The target is a GGDEF domain-containing protein from Halomonas, and the sequence used here may be just one domain of it.

Target sequence: MGNRSALHQDVAAYSGRSIGLILVDIDFFKQYNDALGHPEGDRLLRLLANLLGDALGAEATLYRLGGDEFAALLPCPTDQALTQYCEALQVELEAAQFSHPAHPDNKDVTLSIGGARFVADANSFAMAYEAADKALYQVKTAGRDGWQVTASA

The site is mainly helical. One stretch supplies target residues N50, L51, D54, A55 and L56, followed by G57 in a loop. Another supplies Q84, Y85, E87, A88, V91, E92, E94, A95 and A96, followed by Q97 in a loop.

The design is a 67-residue minibinder, which at the outset cannot be placed on the target with confidence.

Starting binder: SNLTKEELEKRKERFEHFKKVMQHLIKKTGEGNPLAAIEAIKKKYPALFKQYAEPAELFLEEVKKAQ

In silico complex, binder last:
């Protein structure tokens, strides 16, 4: 799985194409690690990476940006396609029922998801990342466990 | 062509994952007819069926045989 530098580099391969950026945070991951220990946290990260790979498909490239943060780049011809990916991912996570004994809301593991669609070029990635990150922040402040995408300009 | 043991295990894992997702969603529909439930789910979650096209075909065959 790539890192933040690989994410920036890989956008060039999509030059001129319509692509989606999906940012994913694990809700209350610190509380998960505090309760279960880091080996269990690492196992959850592997389970989530597998789920993301299955849900987003072979054309998606996955990245780990931090301890509890993932990103994905994938072909995305419409705003509706991006919404549909986020909706599918949410129900696949629900069905997985990964236990989170320290979740403050007494839920299984939940994710906060922010997305943006853009036409890849030298400047568009930075704006798309900022838009997806803003969408992710809004999900977190609205109560987590959800997704939001930013409409293409 | 021949699939490796690792490739066959991954295909099985993808099918079991899709099956689990569908069983979860079918239960949520409250629809007593599983074929009708699958049609409703396909309409609501088209990306799920796009990404899991082969598992979806296999699952539908399993549901038909269980009638």
């Amino acid at each position: 799985m790539g890192n933040r530098s690989a994410l920036h580099q890989d956008v060039a391969a999509y030059s001129g194409r319509s692509i989606g950026l999906i940012l994913v945070d694990i809700d209350f991951f610190k509380q998960y690690n505090d309760a279960l220990g880091h080996p269990e946290g690492d196992r959850l990260l592997r389970l989530l990476a597998n789920l993301l790979g299955d849900a987003l498909g072979a054309e998606a490239t996955l990245y780990r940006l931090g301890g509890d943060e993932f990103a994905a780049l994938l072909p995305c011809p419409t705003d509706q396609a991006l919404t549909q990916y986020c909706e599918a991912l949410q129900v696949e996570l629900e069905a997985a029922q990964f236990s989170h004994p320290a979740h403050p809301d007494n839920k299984d593991v939940t994710l906060s998801i922010g997305g943006a669609r853009f036409v890849a070029d030298a400047n568009s990635f930075a704006m798309a990342y900022e838009a997806a990150d803003k969408a992710l922040y809004q999900v977190k402040t609205a109560g987590r466990d959800g997704w939001q995408v930013t409409a293409s300009a | 062509s021949n699939l490796t043991k690792e490739e066959l295990e991954k295909r099985k894992e993808r099918f079991e994952h899709f099956k689990k997702v569908m069983q979860h969603l079918i239960k949520k529909t409250g629809e007593g007819n599983p074929l009708a439930a699958i049609e409703a789910i396909k309409k609501k979650y088209p990306a799920l069926f796009k990404q899991y096209a082969e598992p979806a075909e296999l699952f539908l065959e399993e549901v038909k045989k269980a009638q």

All structures and effects described here are computed predictions, and none has been checked by experiment. Every mutation is in the binder, and each candidate is built from and compared with the reference, meaning the best design so far.

Candidate 1 carries K to R at position 10, in helix 1. With the starting placement uncertain, the lysine has no known partner. The predicted consequence is enhanced binding. R10 forms a salt bridge with target D54, and this candidate becomes the reference. A positive charge suits that acidic partner, although the contact does not explain why arginine should outdo lysine here.

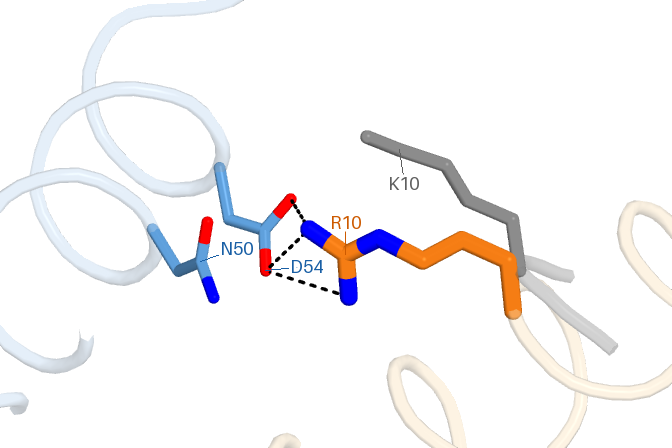
K to R at position 10 near target N50 and D54, with the old side chain gray, the new one orange and target residues blue. Only one of the repeated predictions is pictured each time, with dashes for its possible hydrogen bonds; the text counts only contacts that most of the models share.

Candidate 2 has K to L at position 20. The lysine rests against target A96 and hydrogen-bonds to its backbone. This mutation is predicted to make the design bind much worse. The binder no longer has a reliable placement. Leucine's side chain cannot donate a hydrogen bond, so a polar anchor near the end of the target helix is probably lost.

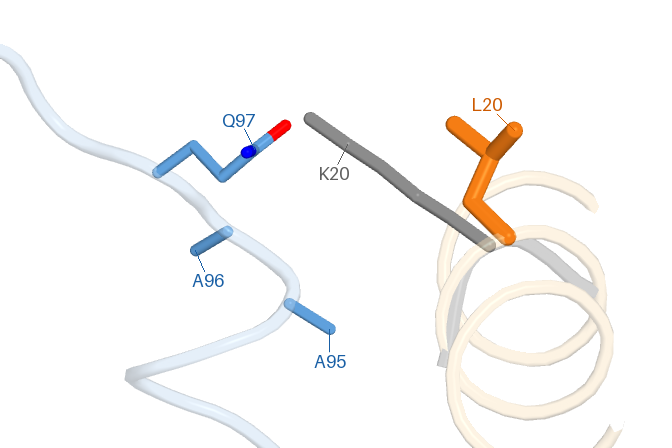
K to L at position 20, overlaid on the earlier design's pose, with target A95, A96 and Q97.

Candidate 3 introduces V to W at position 21, where valine lies against target E92 and A95. In the model, this seems strongly unfavorable to binding. No dependable binding arrangement emerges. The likely cause is size, since a large indole ring has to fit where a compact side chain meets the target helix.

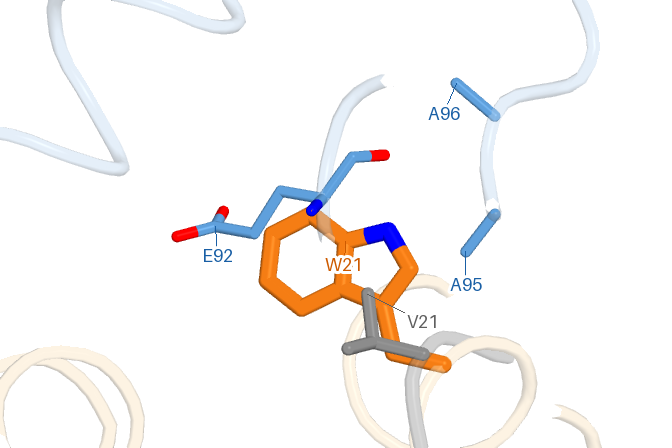
V to W at position 21, overlaid on the earlier design's pose, with target E92, A95 and A96.

Candidate 4 changes P to V at position 46, in helix 3, where proline touches target Q84. What follows is a predicted impairment of binding. Valine still touches Q84, and binder H24 gains a hydrogen bond to target E94, so the contacts do not account for the decline. Proline's rigidity may help shape the start of this helix.

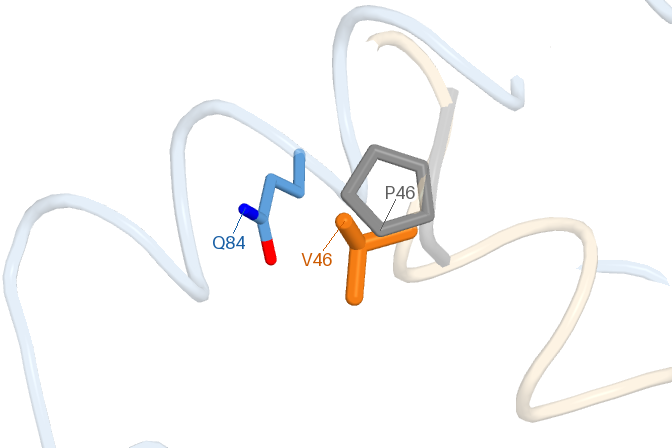
P to V at position 46, beside target Q84.

Candidate 5 has A to I at position 47. The alanine contacts target Q84 and Y85. The mutation is expected to make the design bind much better. Isoleucine keeps those partners and reaches target A88, which binder L48 now also touches, while binder P46 leaves Q84. The larger hydrophobic side chain probably fills space that alanine leaves empty. The new reference carries R10 and I47.

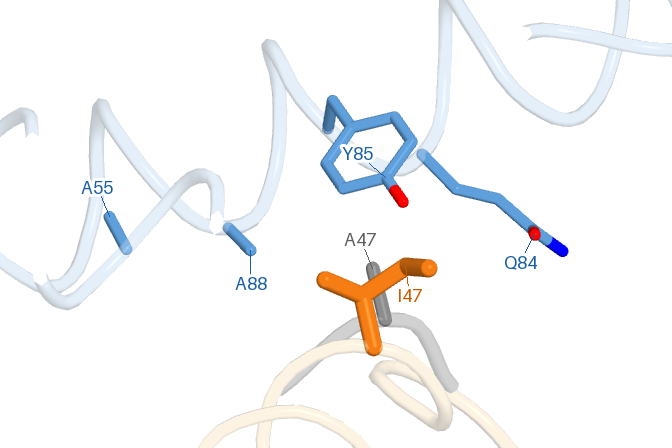
A to I at position 47, with target A55, Q84, Y85 and A88.

Candidate 6 combines H to E at position 17 with Y to F at position 52. Both original residues lie against target E92 and hydrogen-bond to it, and Y52, in a loop, also touches target D54. The pair appears highly unfavorable to predicted binding. The binder's position becomes uncertain. Glutamate would bring negative charge up to E92, and phenylalanine lacks tyrosine's hydrogen-bonding hydroxyl, but their separate effects are unknown.

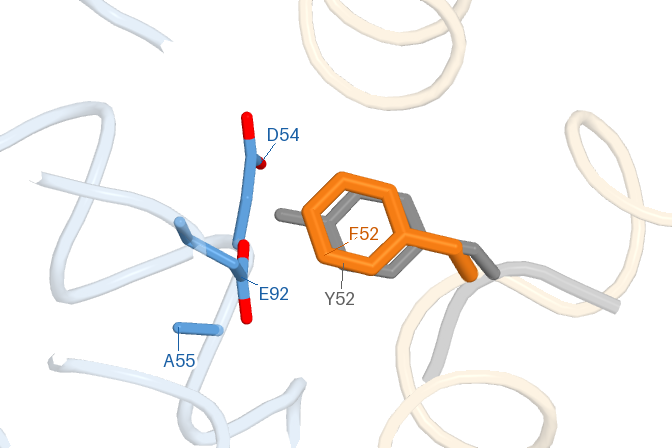
Y to F at position 52, overlaid on the earlier design's pose, with target D54, A55 and E92.

Candidate 7 pairs V to L at position 21 with L to N at position 48. V21 meets target E92 and A95, while L48 meets target A88 and E92. The computed result is a severe impairment of binding. The model cannot settle on a placement. Leucine may crowd position 21, asparagine may remove useful hydrophobic surface at 48, or both may matter.

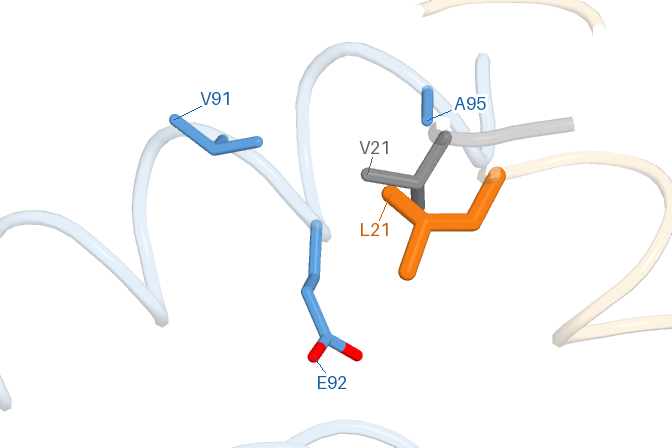
V to L at position 21, with target V91, E92 and A95.

Candidate 8 carries Q to N at position 23, a helix 1 residue with no consistent target contact. The design is predicted to bind about as before. Asparagine finds no partner either, and shortening an amide side chain outside the interface plausibly matters little. The reference keeps Q23.

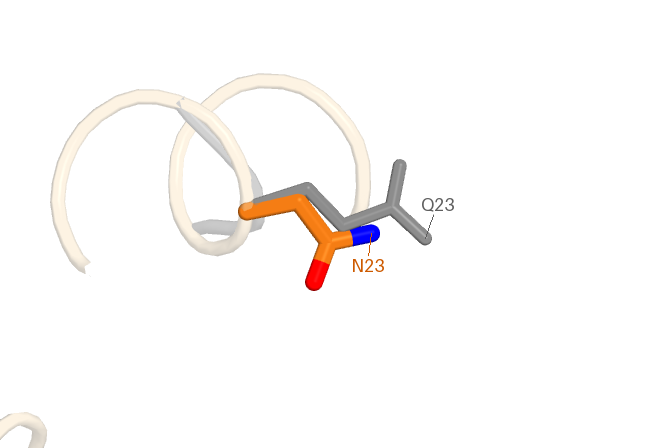
Q to N at position 23, with no target residue near enough to draw.

Candidate 9 places E to P at position 57, in helix 4, where glutamate does not regularly meet the target. By prediction, this seems unfavorable to binding. Proline also stays clear, but contacts shift elsewhere. Binder L48 loses target A88, and binder Q51 loses a hydrogen bond to target Y85 while coming to touch A55. Binder H24 and P46 gain target E94 and Q84, respectively. Proline may distort its helix and so alter how the binding face sits.

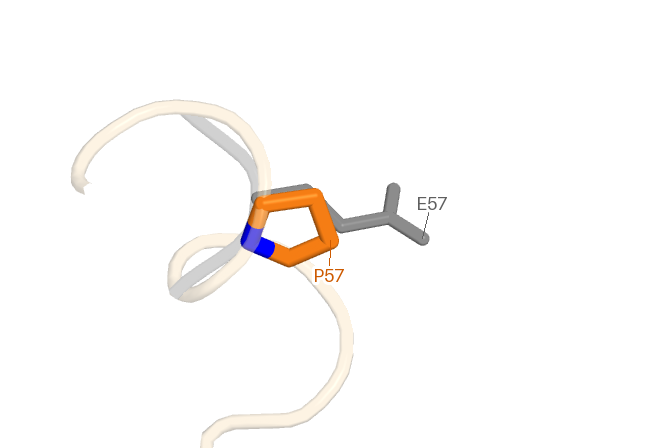
E to P at position 57, with no target residue within drawing range.

Candidate 10 makes the mutation H to Y at position 17, where histidine touches and hydrogen-bonds to target E92. A large impairment of binding is predicted. Tyrosine preserves both interactions, while binder H24 comes against target E94 and binder L48 loses target A88. These changes hardly explain so large a drop, though the longer side chain may fit less well. Keeping a hydrogen bond does not guarantee an equivalent fit.

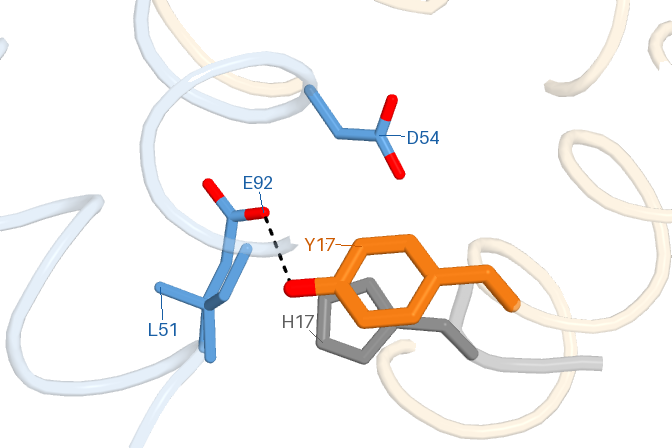
H to Y at position 17, with target L51, D54 and E92.

Candidate 11 applies R to K at position 10, replacing the arginine that forms a salt bridge with target D54. The design is expected to bind essentially no differently. Lysine makes the same bridge, binder H24 gains a hydrogen bond to target E94, and binder P46 touches target Q84. With I47 present, either positive residue apparently serves, so arginine's earlier advantage depends on context. The reference retains R10.

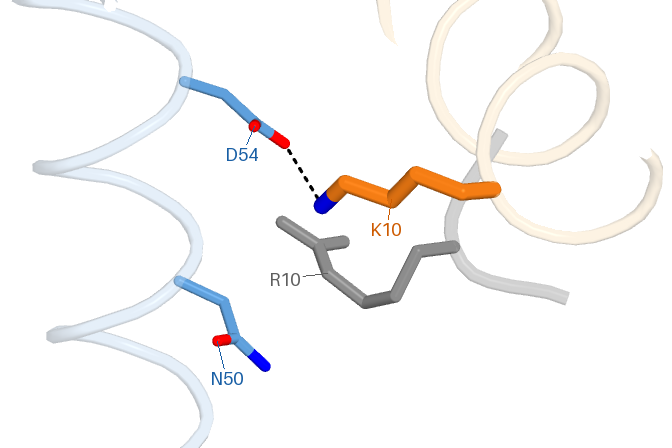
R to K at position 10, with target N50 and D54.

Candidate 12 has Q to H at position 51. This helix 3 glutamine lies against target Y85 and hydrogen-bonds to it. The mutation looks unfavorable to binding in the model. Histidine instead hydrogen-bonds to the backbone of target A55 and touches L56, G57 and Y85, while binder P46 meets target Q84. The wider contact brings no benefit, perhaps because a rigid ring adapts less readily than a flexible amide.

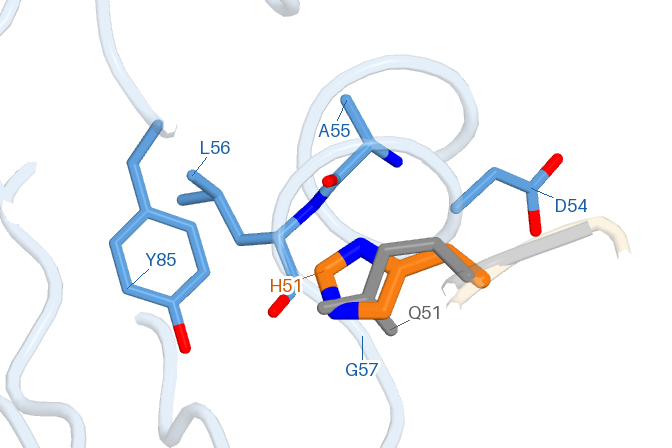
Q to H at position 51, with target D54, A55, L56, G57 and Y85.

Candidate 13 combines T to S at position 4 with V to T at position 21. T4 is a loop residue without a regular target partner, and V21 rests on target E92 and A95. What follows is a predicted enhancement of binding. S4 remains uninvolved, T21 keeps valine's partners, and binder Q51 gains a hydrogen bond to the backbone of target L56. Threonine offers valine's shape with a polar group that may suit the neighboring glutamate, but neither mutation can be credited alone. Both join R10 and I47 in the reference.

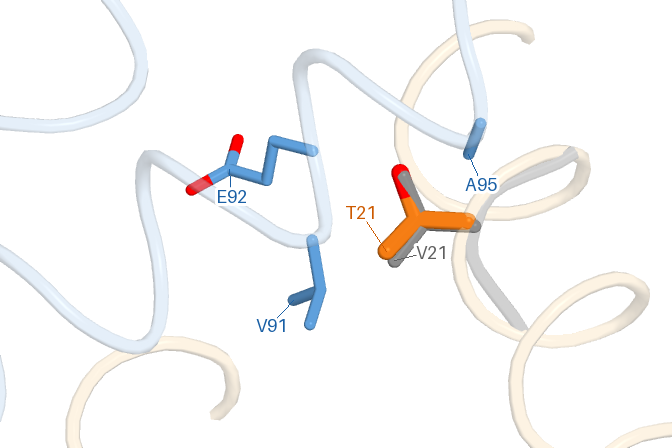
V to T at position 21, with target V91, E92 and A95.

Candidate 14 carries K to A at position 65, late in helix 4, where lysine has no lasting target contact. This is predicted to leave binding much the same. Alanine makes no contact either, and binder Y52 gains a hydrogen bond to the backbone of target A55 without evident benefit. The lysine seems dispensable, but the reference stays unchanged.

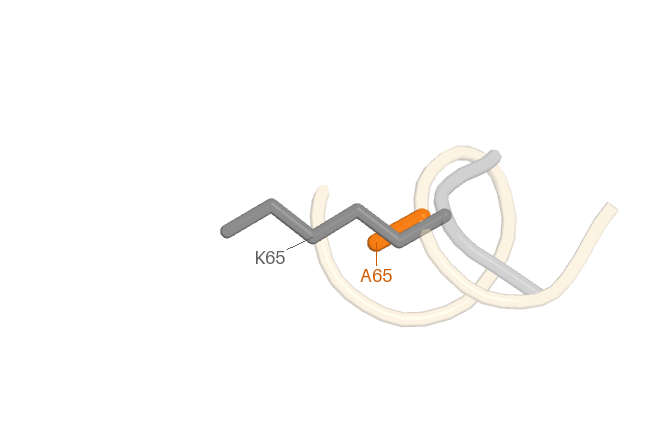
K to A at position 65, with no target residue close enough to show.

Candidate 15 introduces P to K at position 34, in helix 2, where proline does not engage the target. The change seems inconsequential for predicted binding. Lysine likewise lacks a partner, and the bond from binder Y52 to the target A55 backbone appears again. The added charge is probably too remote to help, and it is not carried forward.

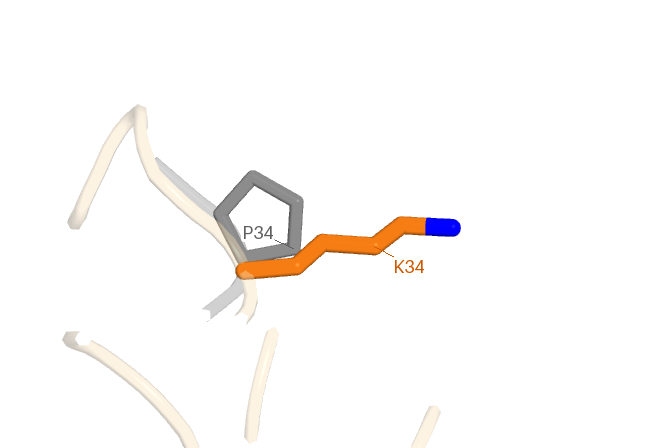
P to K at position 34, with no target residue nearby to draw.

Candidate 16 pairs K to N at position 20 with L to V at position 25. K20 lies along target A95 and A96 and hydrogen-bonds to the A96 backbone, while L25 rests on target V91. The modelled effect is impaired binding. N20 bonds to the A95 backbone instead, and V25 only grazes V91. Binder Y52 loses target A55, and binder P46 gains target Q84. Both replacements are shorter, so lost reach at either position could be responsible.

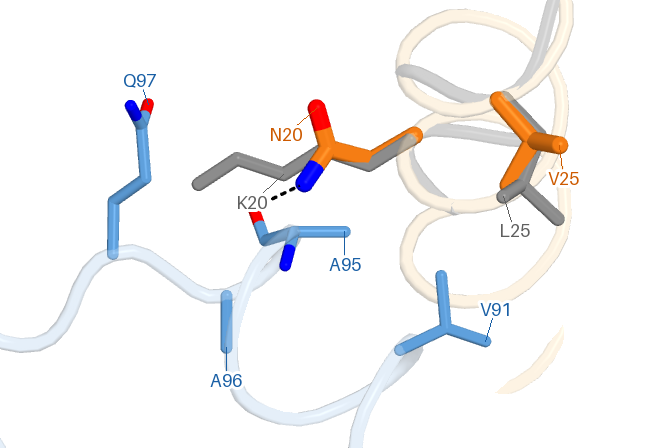
K to N at position 20 and L to V at position 25, with target V91, A95, A96 and Q97.

Candidate 17 has Y to V at position 52. The tyrosine touches target D54, A55 and E92 and hydrogen-bonds to E92. The mutation is predicted to make the design bind far worse. Valine holds no consistent target contact. It is probably too short to span the two target helices, and it has no hydroxyl to offer E92.

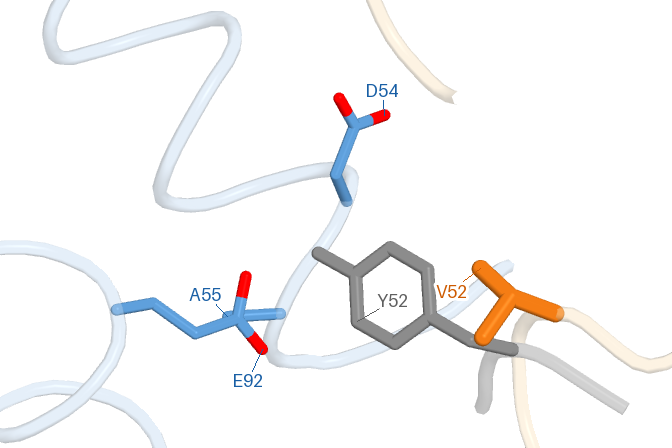
Y to V at position 52, with target D54, A55 and E92.

Candidate 18 combines L to M at position 25 with I to T at position 47. L25 contacts target V91, and I47 covers target Q84, Y85 and A88. Together they appear very unfavorable to computed binding. M25 still meets V91. T47 keeps Q84 and Y85 and hydrogen-bonds to the Q84 backbone, but both it and binder L48 lose A88. Binder P46 gains target Q84, and binder Q51 touches target A55 and L56. Lost hydrophobic coverage of A88 would fit the comparison of alanine with isoleucine, though methionine may contribute.

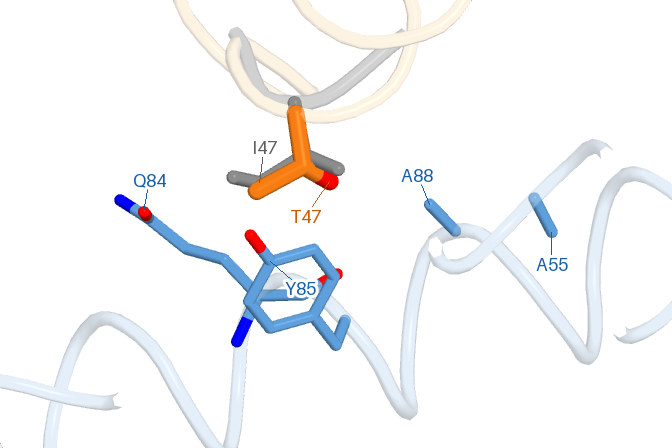
I to T at position 47, with target A55, Q84, Y85 and A88.

Candidate 19 pairs K to E at position 20 with Q to E at position 51. K20 touches target A95 and A96 and hydrogen-bonds to the A96 backbone, while Q51 bonds to the backbone of target L56. The predicted consequence is greatly impaired binding. No trustworthy placement remains. Both mutations remove a hydrogen-bond donor and add negative charge facing an acidic site, so either could be at fault.

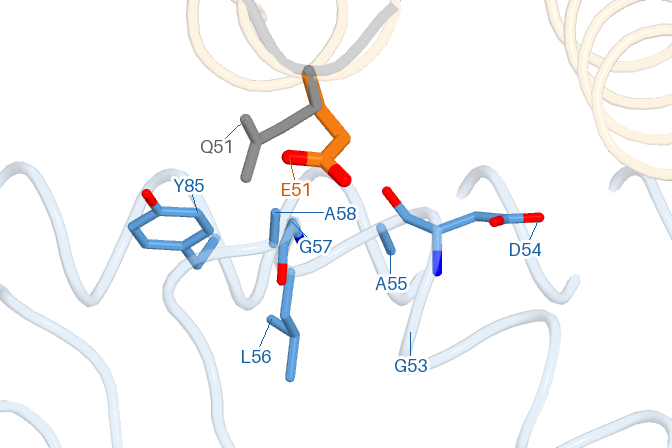
Q to E at position 51, overlaid on the earlier design's pose, with target residues G53 through A58 and Y85.

The best design overall is candidate 13, with T to S at position 4, K to R at 10, V to T at 21 and A to I at 47. It is predicted to bind far better than the starting design, with a confidently modelled interface.

Final binder: SNLSKEELERRKERFEHFKKTMQHLIKKTGEGNPLAAIEAIKKKYPILFKQYAEPAELFLEEVKKAQ

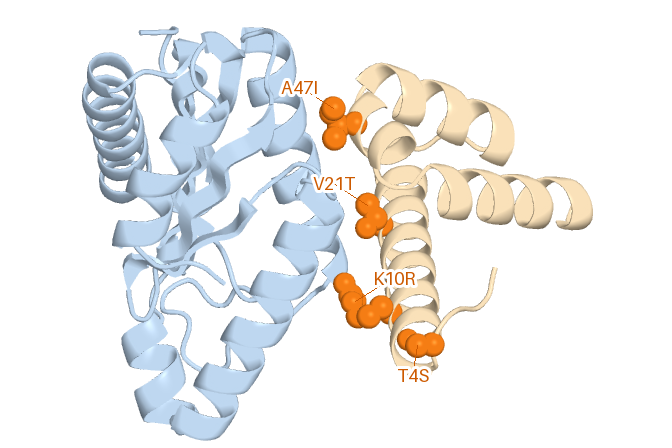
The whole final complex, with the target pale blue, the binder pale orange and side chains that differ from the start as orange spheres.

Against this target, the predictions favor positive charges and hydrogen-bond donors facing the acidic residues. Binder position 10 takes arginine or lysine for target D54, with R14 alongside, and binder H24 and K28 engage target E94. Binder H17 and Y52 both hydrogen-bond to target E92, and both are best kept. Long, flexible donors, K20 and Q51, suit the target backbone at A96 and L56.

The predictions also favor closely fitted packing along the target helix. Isoleucine at binder position 47 covers target Q84, Y85 and A88, supported by binder L48 on A88 and by binder L25 and Y45 on target V91. Position 21, against target E92 and A95, does best with something compact, such as threonine or valine.

The predictions disfavor bulk at 21, tyrosine at 17, leucine at 20, histidine at 51 and a small side chain at 47 or 52. They also argue against replacing P46 with valine or putting proline at 57. New glutamates facing the site look risky, although they appear only in paired mutations, while the changes tried at 23, 34 and 65 make little predicted difference.